Substitutions in a minibinder against a bacterial transposase zinc-binding domain-containing protein

The target was a transposase zinc-binding domain-containing protein from bacteria, or possibly one domain of it.

Target sequence: MATLLELEEMVRRHKEGEDPFELAIEKWVRIRDFLKRKADPDRYRQAFQCGSTKIIFCLDYKDHCPFCPLEKICFDGQSLYYQIMRSLQVYSLAGALLPREPLIELIESYIRDLHGYRDEWLKKSH

Starting binder sequence: MSAEERKQEKVREFREEAKEAAKIEAKWLIRKLGWSPKAAEEYMAEMVDLAVRRYSEHIKRLQ

A model of the two together, with the target as the first chain:
Amino acid sequence: MATLLELEEMVRRHKEGEDPFELAIEKWVRIRDFLKRKADPDRYRQAFQCGSTKIIFCLDYKDHCPFCPLEKICFDGQSLYYQIMRSLQVYSLAGALLPREPLIELIESYIRDLHGYRDEWLKKSH
Amino acid sequence: MSAEERKQEKVREFREEAKEAAKIEAKWLIRKLGWSPKAAEEYMAEMVDLAVRRYSEHIKRLQ
Repeated sequence: MATLLELEEMVRRHKEGEDPFELAIEKWVRIRDFLKRKADPDRYRQAFQCGSTKIIFCLDYKDHCPFCPLEKICFDGQSLYYQIMRSLQVYSLAGALLPREPLIELIESYIRDLHGYRDEWLKKSH
Repeated sequence: MSAEERKQEKVREFREEAKEAAKIEAKWLIRKLGWSPKAAEEYMAEMVDLAVRRYSEHIKRLQ
């Protein structure tokens, strides 16, 4: 799937029963695939903008982040999430002059982390 | 012009291009994310510096 996941679509699918982690994971899977298909400054900019949008947890907690299972990531400037976001911004400025593979590997690592966080979240939620 | 001087010129040209692109990104941060103009400008200045560093490292490996 080579299109980015929009917040409005995430909200609709959450109302239909998809959990917030599934949607966050798909968001980043789509960002990865979007950049694997083609990568230029405009696509890096679009990926950055998508990565910066809120997720279902942000809306459900009304930005009261201490209740969010991802709080530590959002408040750690050295987290993999912010490493990815800084890289996306850098690549949006560098044009097609940098190899994309290191960035793709970071995104794949974050997707794996999200799967792990979801597994722990599900155990606590039964 | 030497190969090293040619690389330095490319880095300077890249920096100017990155600074122009950063103005567009700063406006987006202000308009869509509600950042203050000062915060957006400081953030994008850091991103330009990082981009220049990454570009410089990349072109060194090409030769």

All structures and effects on binding described here were inferred by computation, and none was measured.

The first candidate had tyrosine in place of the binder's Leu50, in its second helix, and scored below the starting design. Leucine had rested against the target's Val90, whereas with tyrosine the binder could not be placed with confidence. The larger, hydroxyl-bearing ring may have been a poor match for this small nonpolar contact.

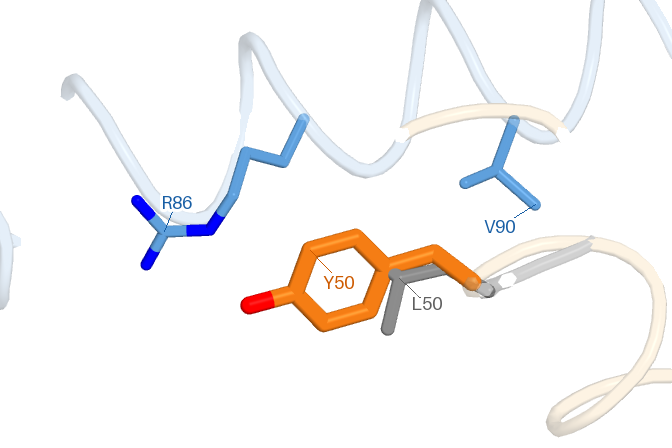
Tyrosine (orange) in place of Leu50 (gray), with the target's Arg86 and Val90 in blue. Throughout, dashed lines are the polar contacts of just the one model drawn; a bond that most other predictions lack is treated as absent in the text.

Valine in place of Ala51, one residue along, came out behind in the prediction. The alanine methyl group had touched the target's Leu93, and no reliable complex emerged with valine. A branched side chain may have crowded the site, and valine also favors a helix less than alanine does.

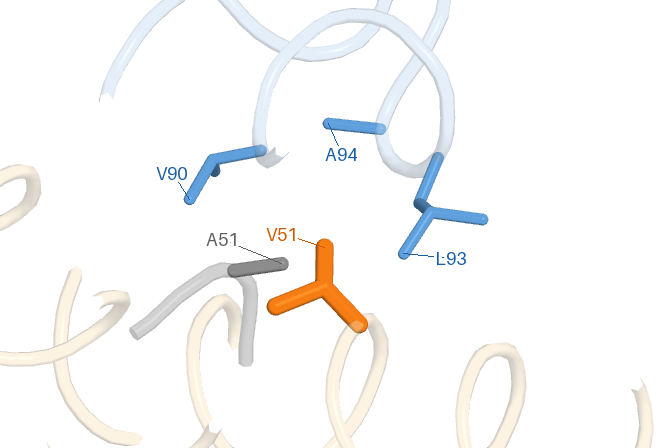
Valine in place of Ala51, near the target's Val90, Leu93 and Ala94.

With serine in place of Glu25, in the first helix, the binder was predicted to bind worse. Glutamate had lain against the target's Arg45 and Gln89, forming a salt bridge with the former and a hydrogen bond with the latter. The serine candidate had no dependable arrangement on the target, perhaps because its side chain was too short to reach these polar partners.

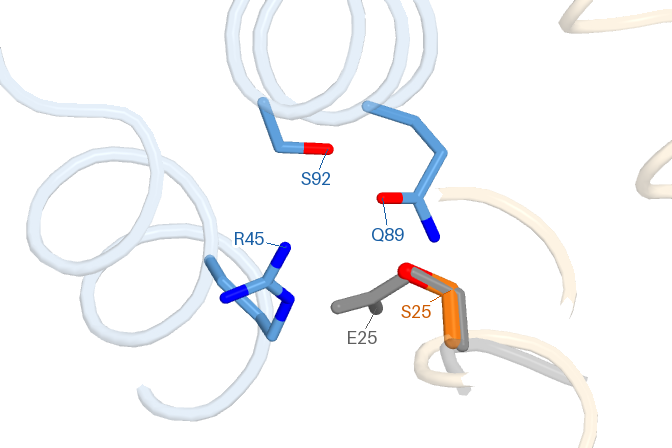
Serine in place of Glu25, beside the target's Arg45, Gln89 and Ser92.

Tryptophan in place of the same Glu25 scored below the starting design, and its placement was uncertain. A bulky, mostly nonpolar ring was presumably ill suited to a site bordered by the target's Arg45 and Gln89.

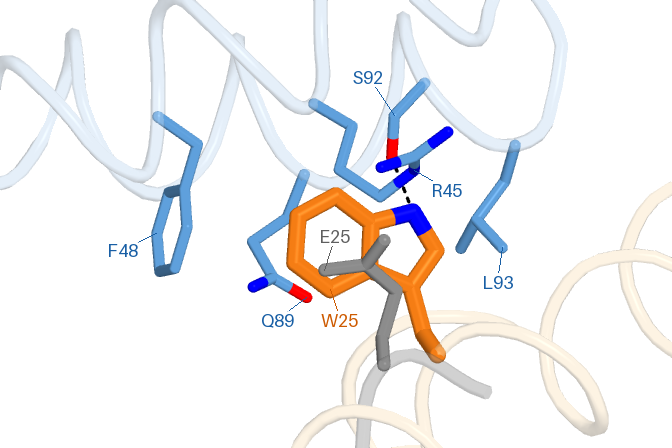
Tryptophan in place of Glu25, with the target's Arg45, Phe48, Gln89, Ser92 and Leu93.

Arginine in place of His58, near the end of the second helix, made binding less likely by the model. Histidine had met a target loop, hydrogen bonding to the backbone of Leu97 and leaning on Leu98 and Pro99. No trustworthy contacts could be assigned to arginine, whose long, flexible chain may have settled there less readily than a compact ring.

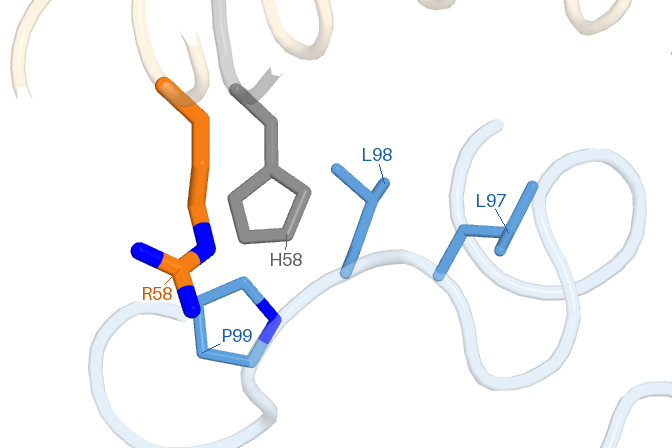
Arginine in place of His58, beside the target's Leu97, Leu98 and Pro99.

A candidate with methionine in place of His58 came out behind in the prediction. It too lacked a well-defined complex. Since methionine is uncharged, length and flexibility seemed a likelier shared cause than charge.

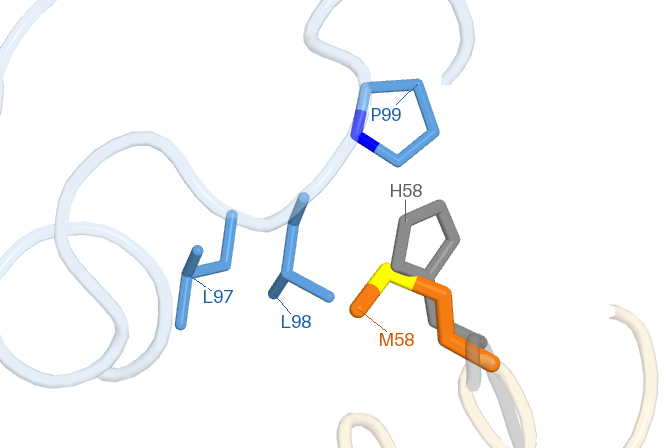
Methionine in place of His58, beside the target's Leu97, Leu98 and Pro99.

Leucine in place of Arg54, in the second helix, scored about level with the starting design, which remained the incumbent. Leucine preserved arginine's contact with the target's Leu98 but gave up its hydrogen bond to Tyr91, suggesting that this bond contributed little.

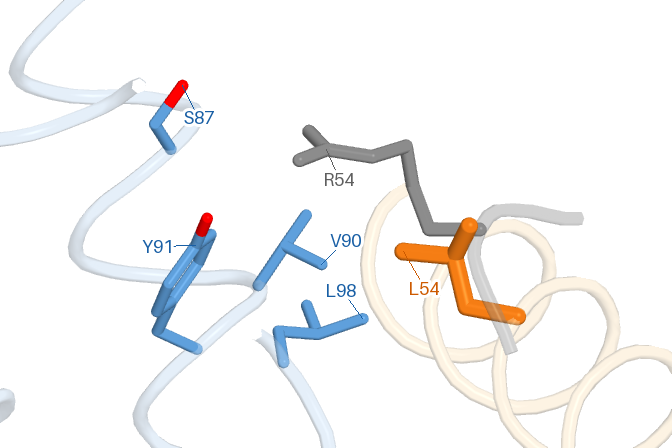
Leucine in place of Arg54, with the target's Ser87, Val90, Tyr91 and Leu98.

Leucine in place of Phe14, in the first helix, scored far above the starting design, and this candidate became the incumbent. Both side chains lay against the target's Ala94 and Leu97. Elsewhere, the binder's Ala51 lost contact with target Leu93, and its His58 lost the hydrogen bond to the target backbone. The smaller aliphatic group may have fitted the nonpolar patch more easily, but the contacts did not explain so large a gain.

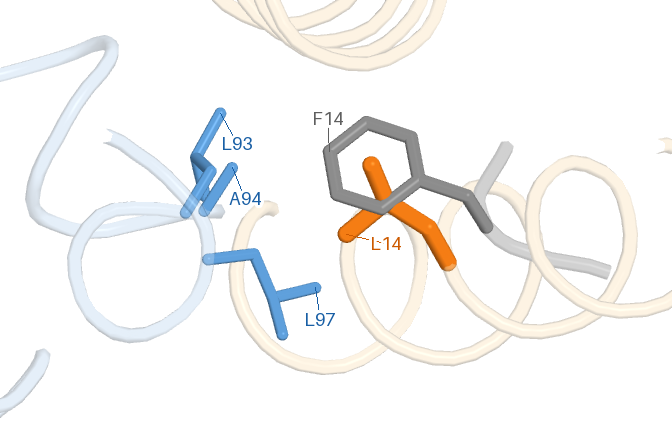
Leucine in place of Phe14, near the target's Leu93, Ala94 and Leu97.

With arginine in place of Ala21, two turns further along, the binder was predicted to bind better, and the substitution was carried forward with Leu14. Alanine had only grazed the target's Leu93. Arginine lay against both Leu93 and Pro41 of the target and hydrogen bonded to the Leu93 backbone, while the binder's Ala18 also came into contact with that leucine. Arginine probably suited the site because it combines a nonpolar stem with a tip that can donate to a backbone carbonyl.

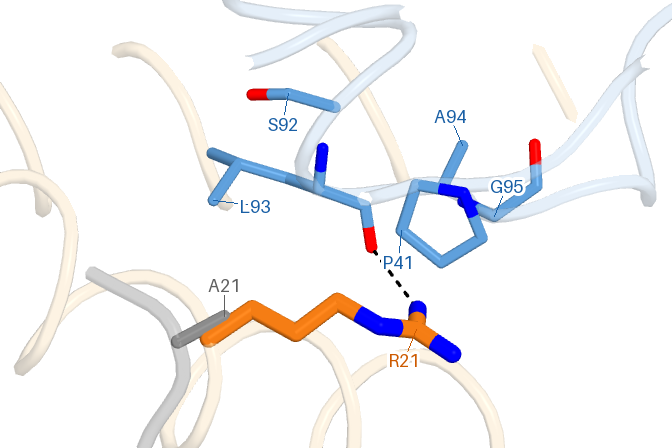
Arginine in place of Ala21, with the target's Pro41 and Ser92 through Gly95.

Aspartate in place of the new Arg21 scored below the incumbent. It merely brushed the target's Leu93, losing both the Pro41 contact and the backbone bond, as might be expected of a short carboxylate with no hydrogen to donate. The binder's Glu25 also exchanged its hydrogen bond to target Gln89 for simple packing.

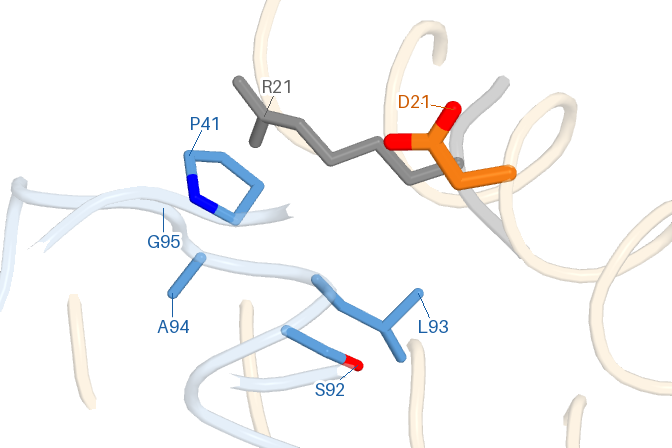
Aspartate in place of Arg21, with the target's Pro41 and Ser92 through Gly95.

Phenylalanine in place of Leu14, a return to the starting residue, left the prediction about unchanged, and leucine was kept. Contacts with the target's Ala94 and Leu97 persisted, although the binder's Ala18 parted from target Leu93. The large earlier advantage of leucine thus seemed to depend on context, mattering much less once the binder had Arg21.

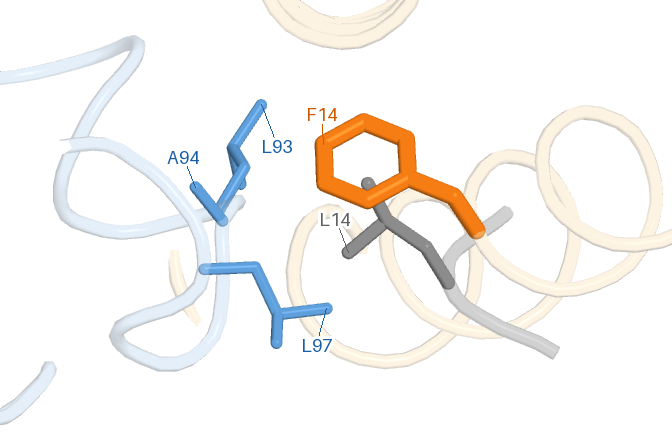
Phenylalanine in place of Leu14, near the target's Leu93, Ala94 and Leu97.

Aspartate in place of Ala18, in the first helix, came out far behind in the prediction. Like alanine, it sat against the target's Leu93, and the likely cost was that of drawing a charge out of water onto a hydrophobic surface. The binder's Leu14 also lost contact with target Ala94. In the second helix, Ala51 and Tyr55 gained contacts with the target's Leu93 and Ala94, respectively, and the binder's His58 regained its backbone bond, but these did not compensate.

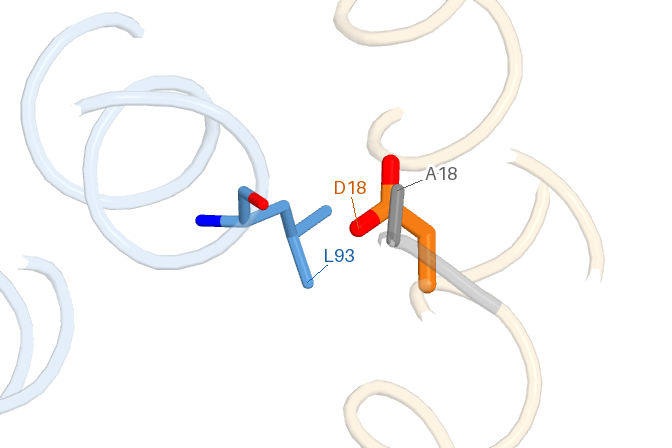
Aspartate in place of Ala18, beside the target's Leu93.

With leucine in place of His58, the candidate was about as likely to bind as the incumbent, by the model, and histidine stayed. Histidine by then touched only the target's Pro99. Leucine reached Leu98 as well, while the binder's Arg21 lost contact with target Pro41. A compact nonpolar residue appeared sufficient here, although arginine and methionine had been tried in a different background.

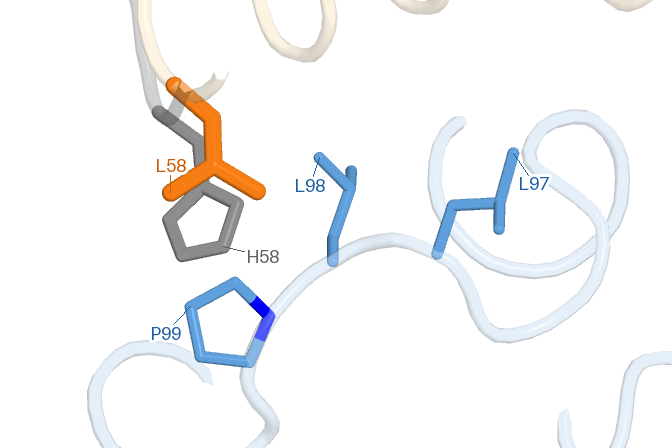
Leucine in place of His58, beside the target's Leu97, Leu98 and Pro99.

Phenylalanine in place of Arg21 was predicted to make binding far worse. The ring scarcely met the target's Leu93 and kept neither the Pro41 contact nor the backbone hydrogen bond. New packing of the binder's Glu25 against target Gln89 did not offset this. Bulk alone was apparently no substitute for a flexible chain with a polar tip.

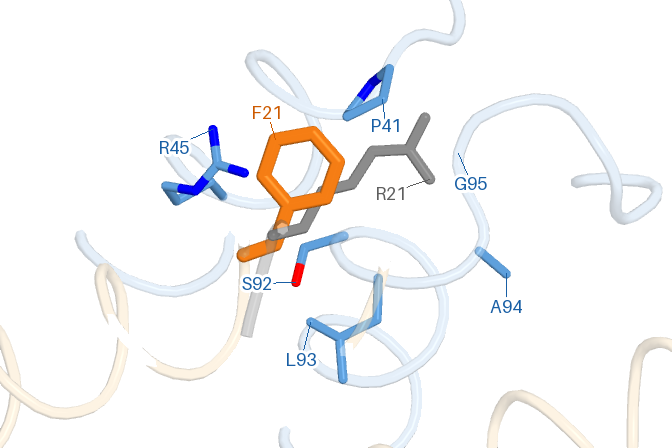
Phenylalanine in place of Arg21, with the target's Pro41, Arg45 and Ser92 through Gly95.

Leucine in place of Arg21 scored below the incumbent. It still pressed against the target's Leu93, but no longer reached Pro41 or bonded to the backbone. Nonpolar contact with Leu93 therefore seemed to be only part of what arginine supplied.

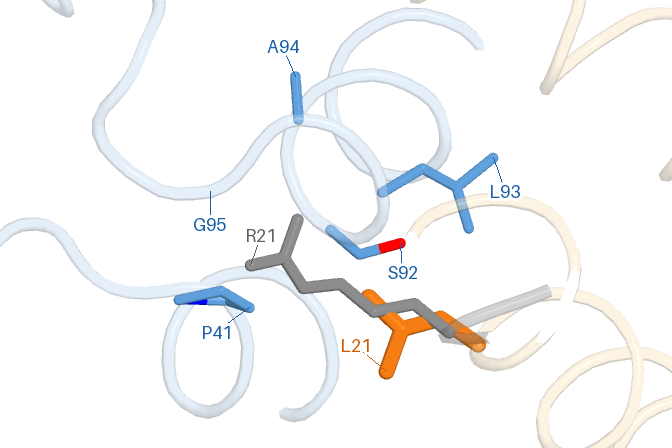
Leucine in place of Arg21, with the target's Pro41 and Ser92 through Gly95.

Leucine in place of Arg54, this time in the binder carrying Leu14 and Arg21, came out about even and was not retained. Either residue lay against the target's Leu98, and the binder's Glu25 gained packing with target Gln89. As before, the nonpolar part of the side chain appeared to be enough at position 54.

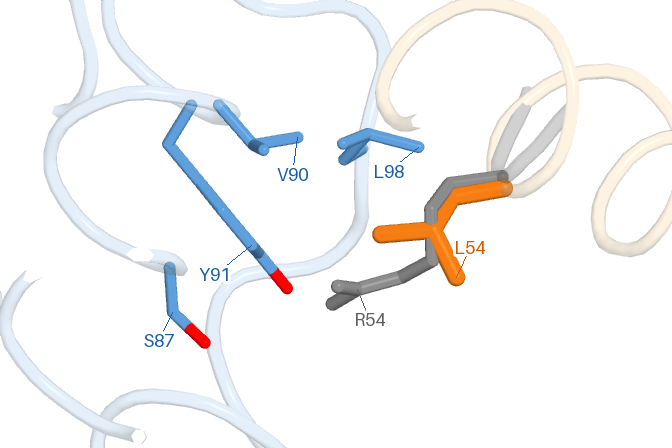
Leucine in place of Arg54, near the target's Ser87, Val90, Tyr91 and Leu98.

Asparagine in place of Glu25 came out ahead in the prediction and joined Leu14 and Arg21 in a new incumbent. It kept the contact with the target's Arg45 and the hydrogen bond to Gln89, and added a hydrogen bond to Ser92. Glutamate's original salt bridge was already absent from the previous incumbent, so removing the charge may have cost little. An amide can both donate and accept hydrogen bonds, which plausibly suited these neutral polar partners.

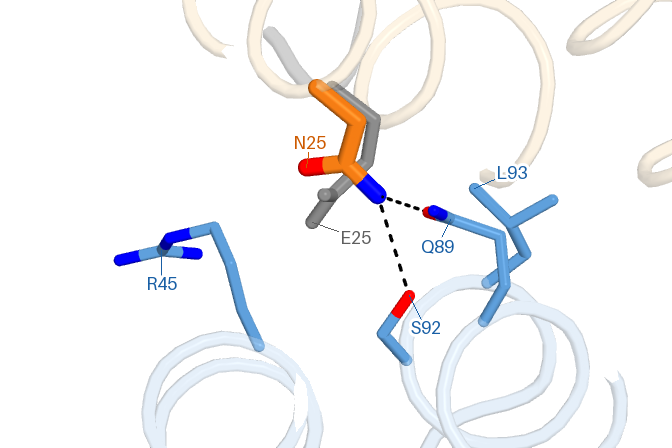
Asparagine in place of Glu25, with the target's Arg45, Gln89, Ser92 and Leu93.

Serine in place of Trp28, in the first helix, scored about the same as the incumbent, which kept its tryptophan. The indole had covered the target's Phe48 and Gln49, whereas serine hydrogen bonded to Gln49. The binder's Lys32 now also met that glutamine and its Leu33 and Tyr43 met the phenylalanine, while its Arg54 left target Leu98. Other side chains may thus have made up for the missing ring.

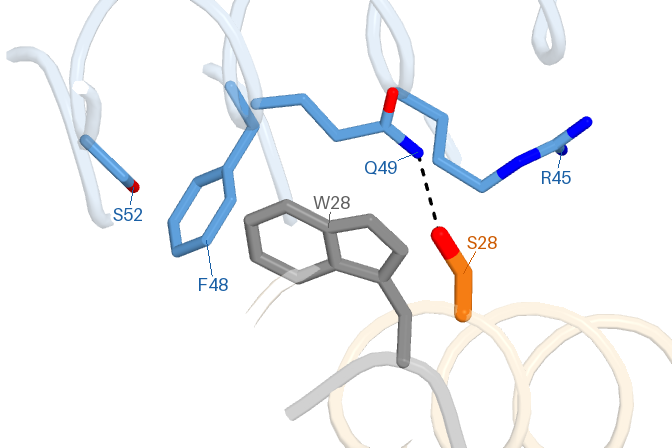
Serine in place of Trp28, with the target's Arg45, Phe48, Gln49 and Ser52.

Aspartate in place of Lys60, in the second helix, made no appreciable difference to predicted binding and was not adopted. Neither residue made lasting contact with the target, which probably explained why reversing the charge was tolerated.

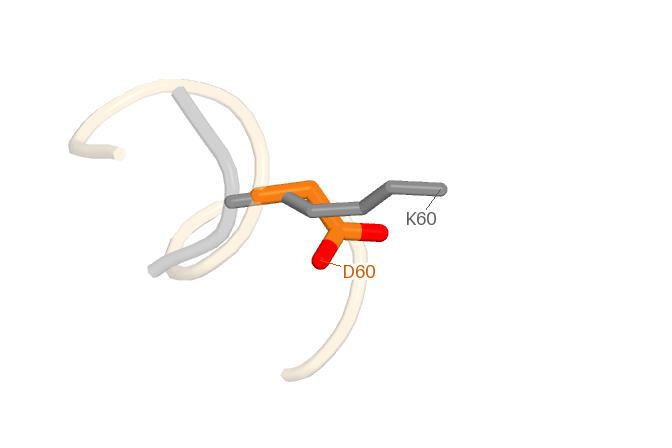
Aspartate in place of Lys60, with no target residue near enough to be drawn.

The best design overall had leucine in place of Phe14, arginine in place of Ala21 and asparagine in place of Glu25. It scored far above the starting design, and its interface was predicted with confidence.

Final binder sequence: MSAEERKQEKVRELREEAKERAKINAKWLIRKLGWSPKAAEEYMAEMVDLAVRRYSEHIKRLQ

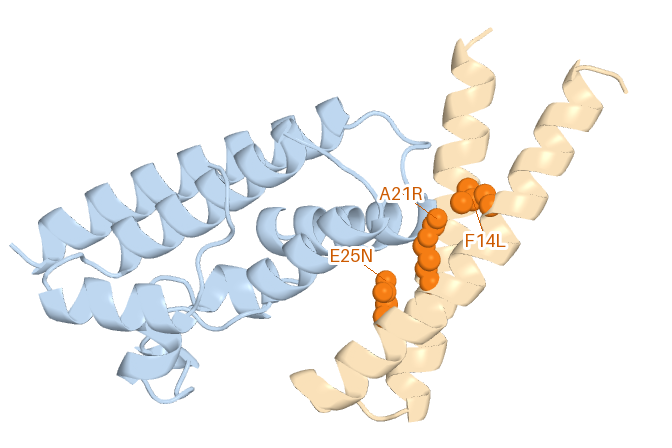
The final complex, with the target in pale blue, the binder in pale orange and the substituted side chains as orange spheres.

The predictions favored a binder that covered the target's nonpolar surface around Leu93, Ala94 and Leu97 and made hydrogen bonds beside it. On the binder's first helix, this meant a hydrophobic residue at position 14, with leucine the safer choice, and a small uncharged alanine at 18. Arginine was preferred at 21, where it reached the target's Pro41 and the Leu93 backbone, and asparagine at 25, where it bonded to the target's Gln89 and Ser92.

The rest of the modelled interface relied on packing. The binder's Trp28 and Leu29 met target Phe48, its Tyr43, Met44 and Met47 gathered around target Gln89, its Leu50 met target Val90, and its Arg54, Tyr55 and His58 lined the target loop from Leu97 to Pro99. Among these binder positions, 28 tolerated serine and 54 and 58 tolerated leucine, while 29, 43, 44, 47 and 55 were never varied.

The predictions weighed most heavily against aspartate at binder position 18 and phenylalanine at 21, and also disfavored aspartate or leucine at 21. In the starting background, they further argued against serine or tryptophan at 25, larger residues at 50 and 51, and long, flexible side chains at 58.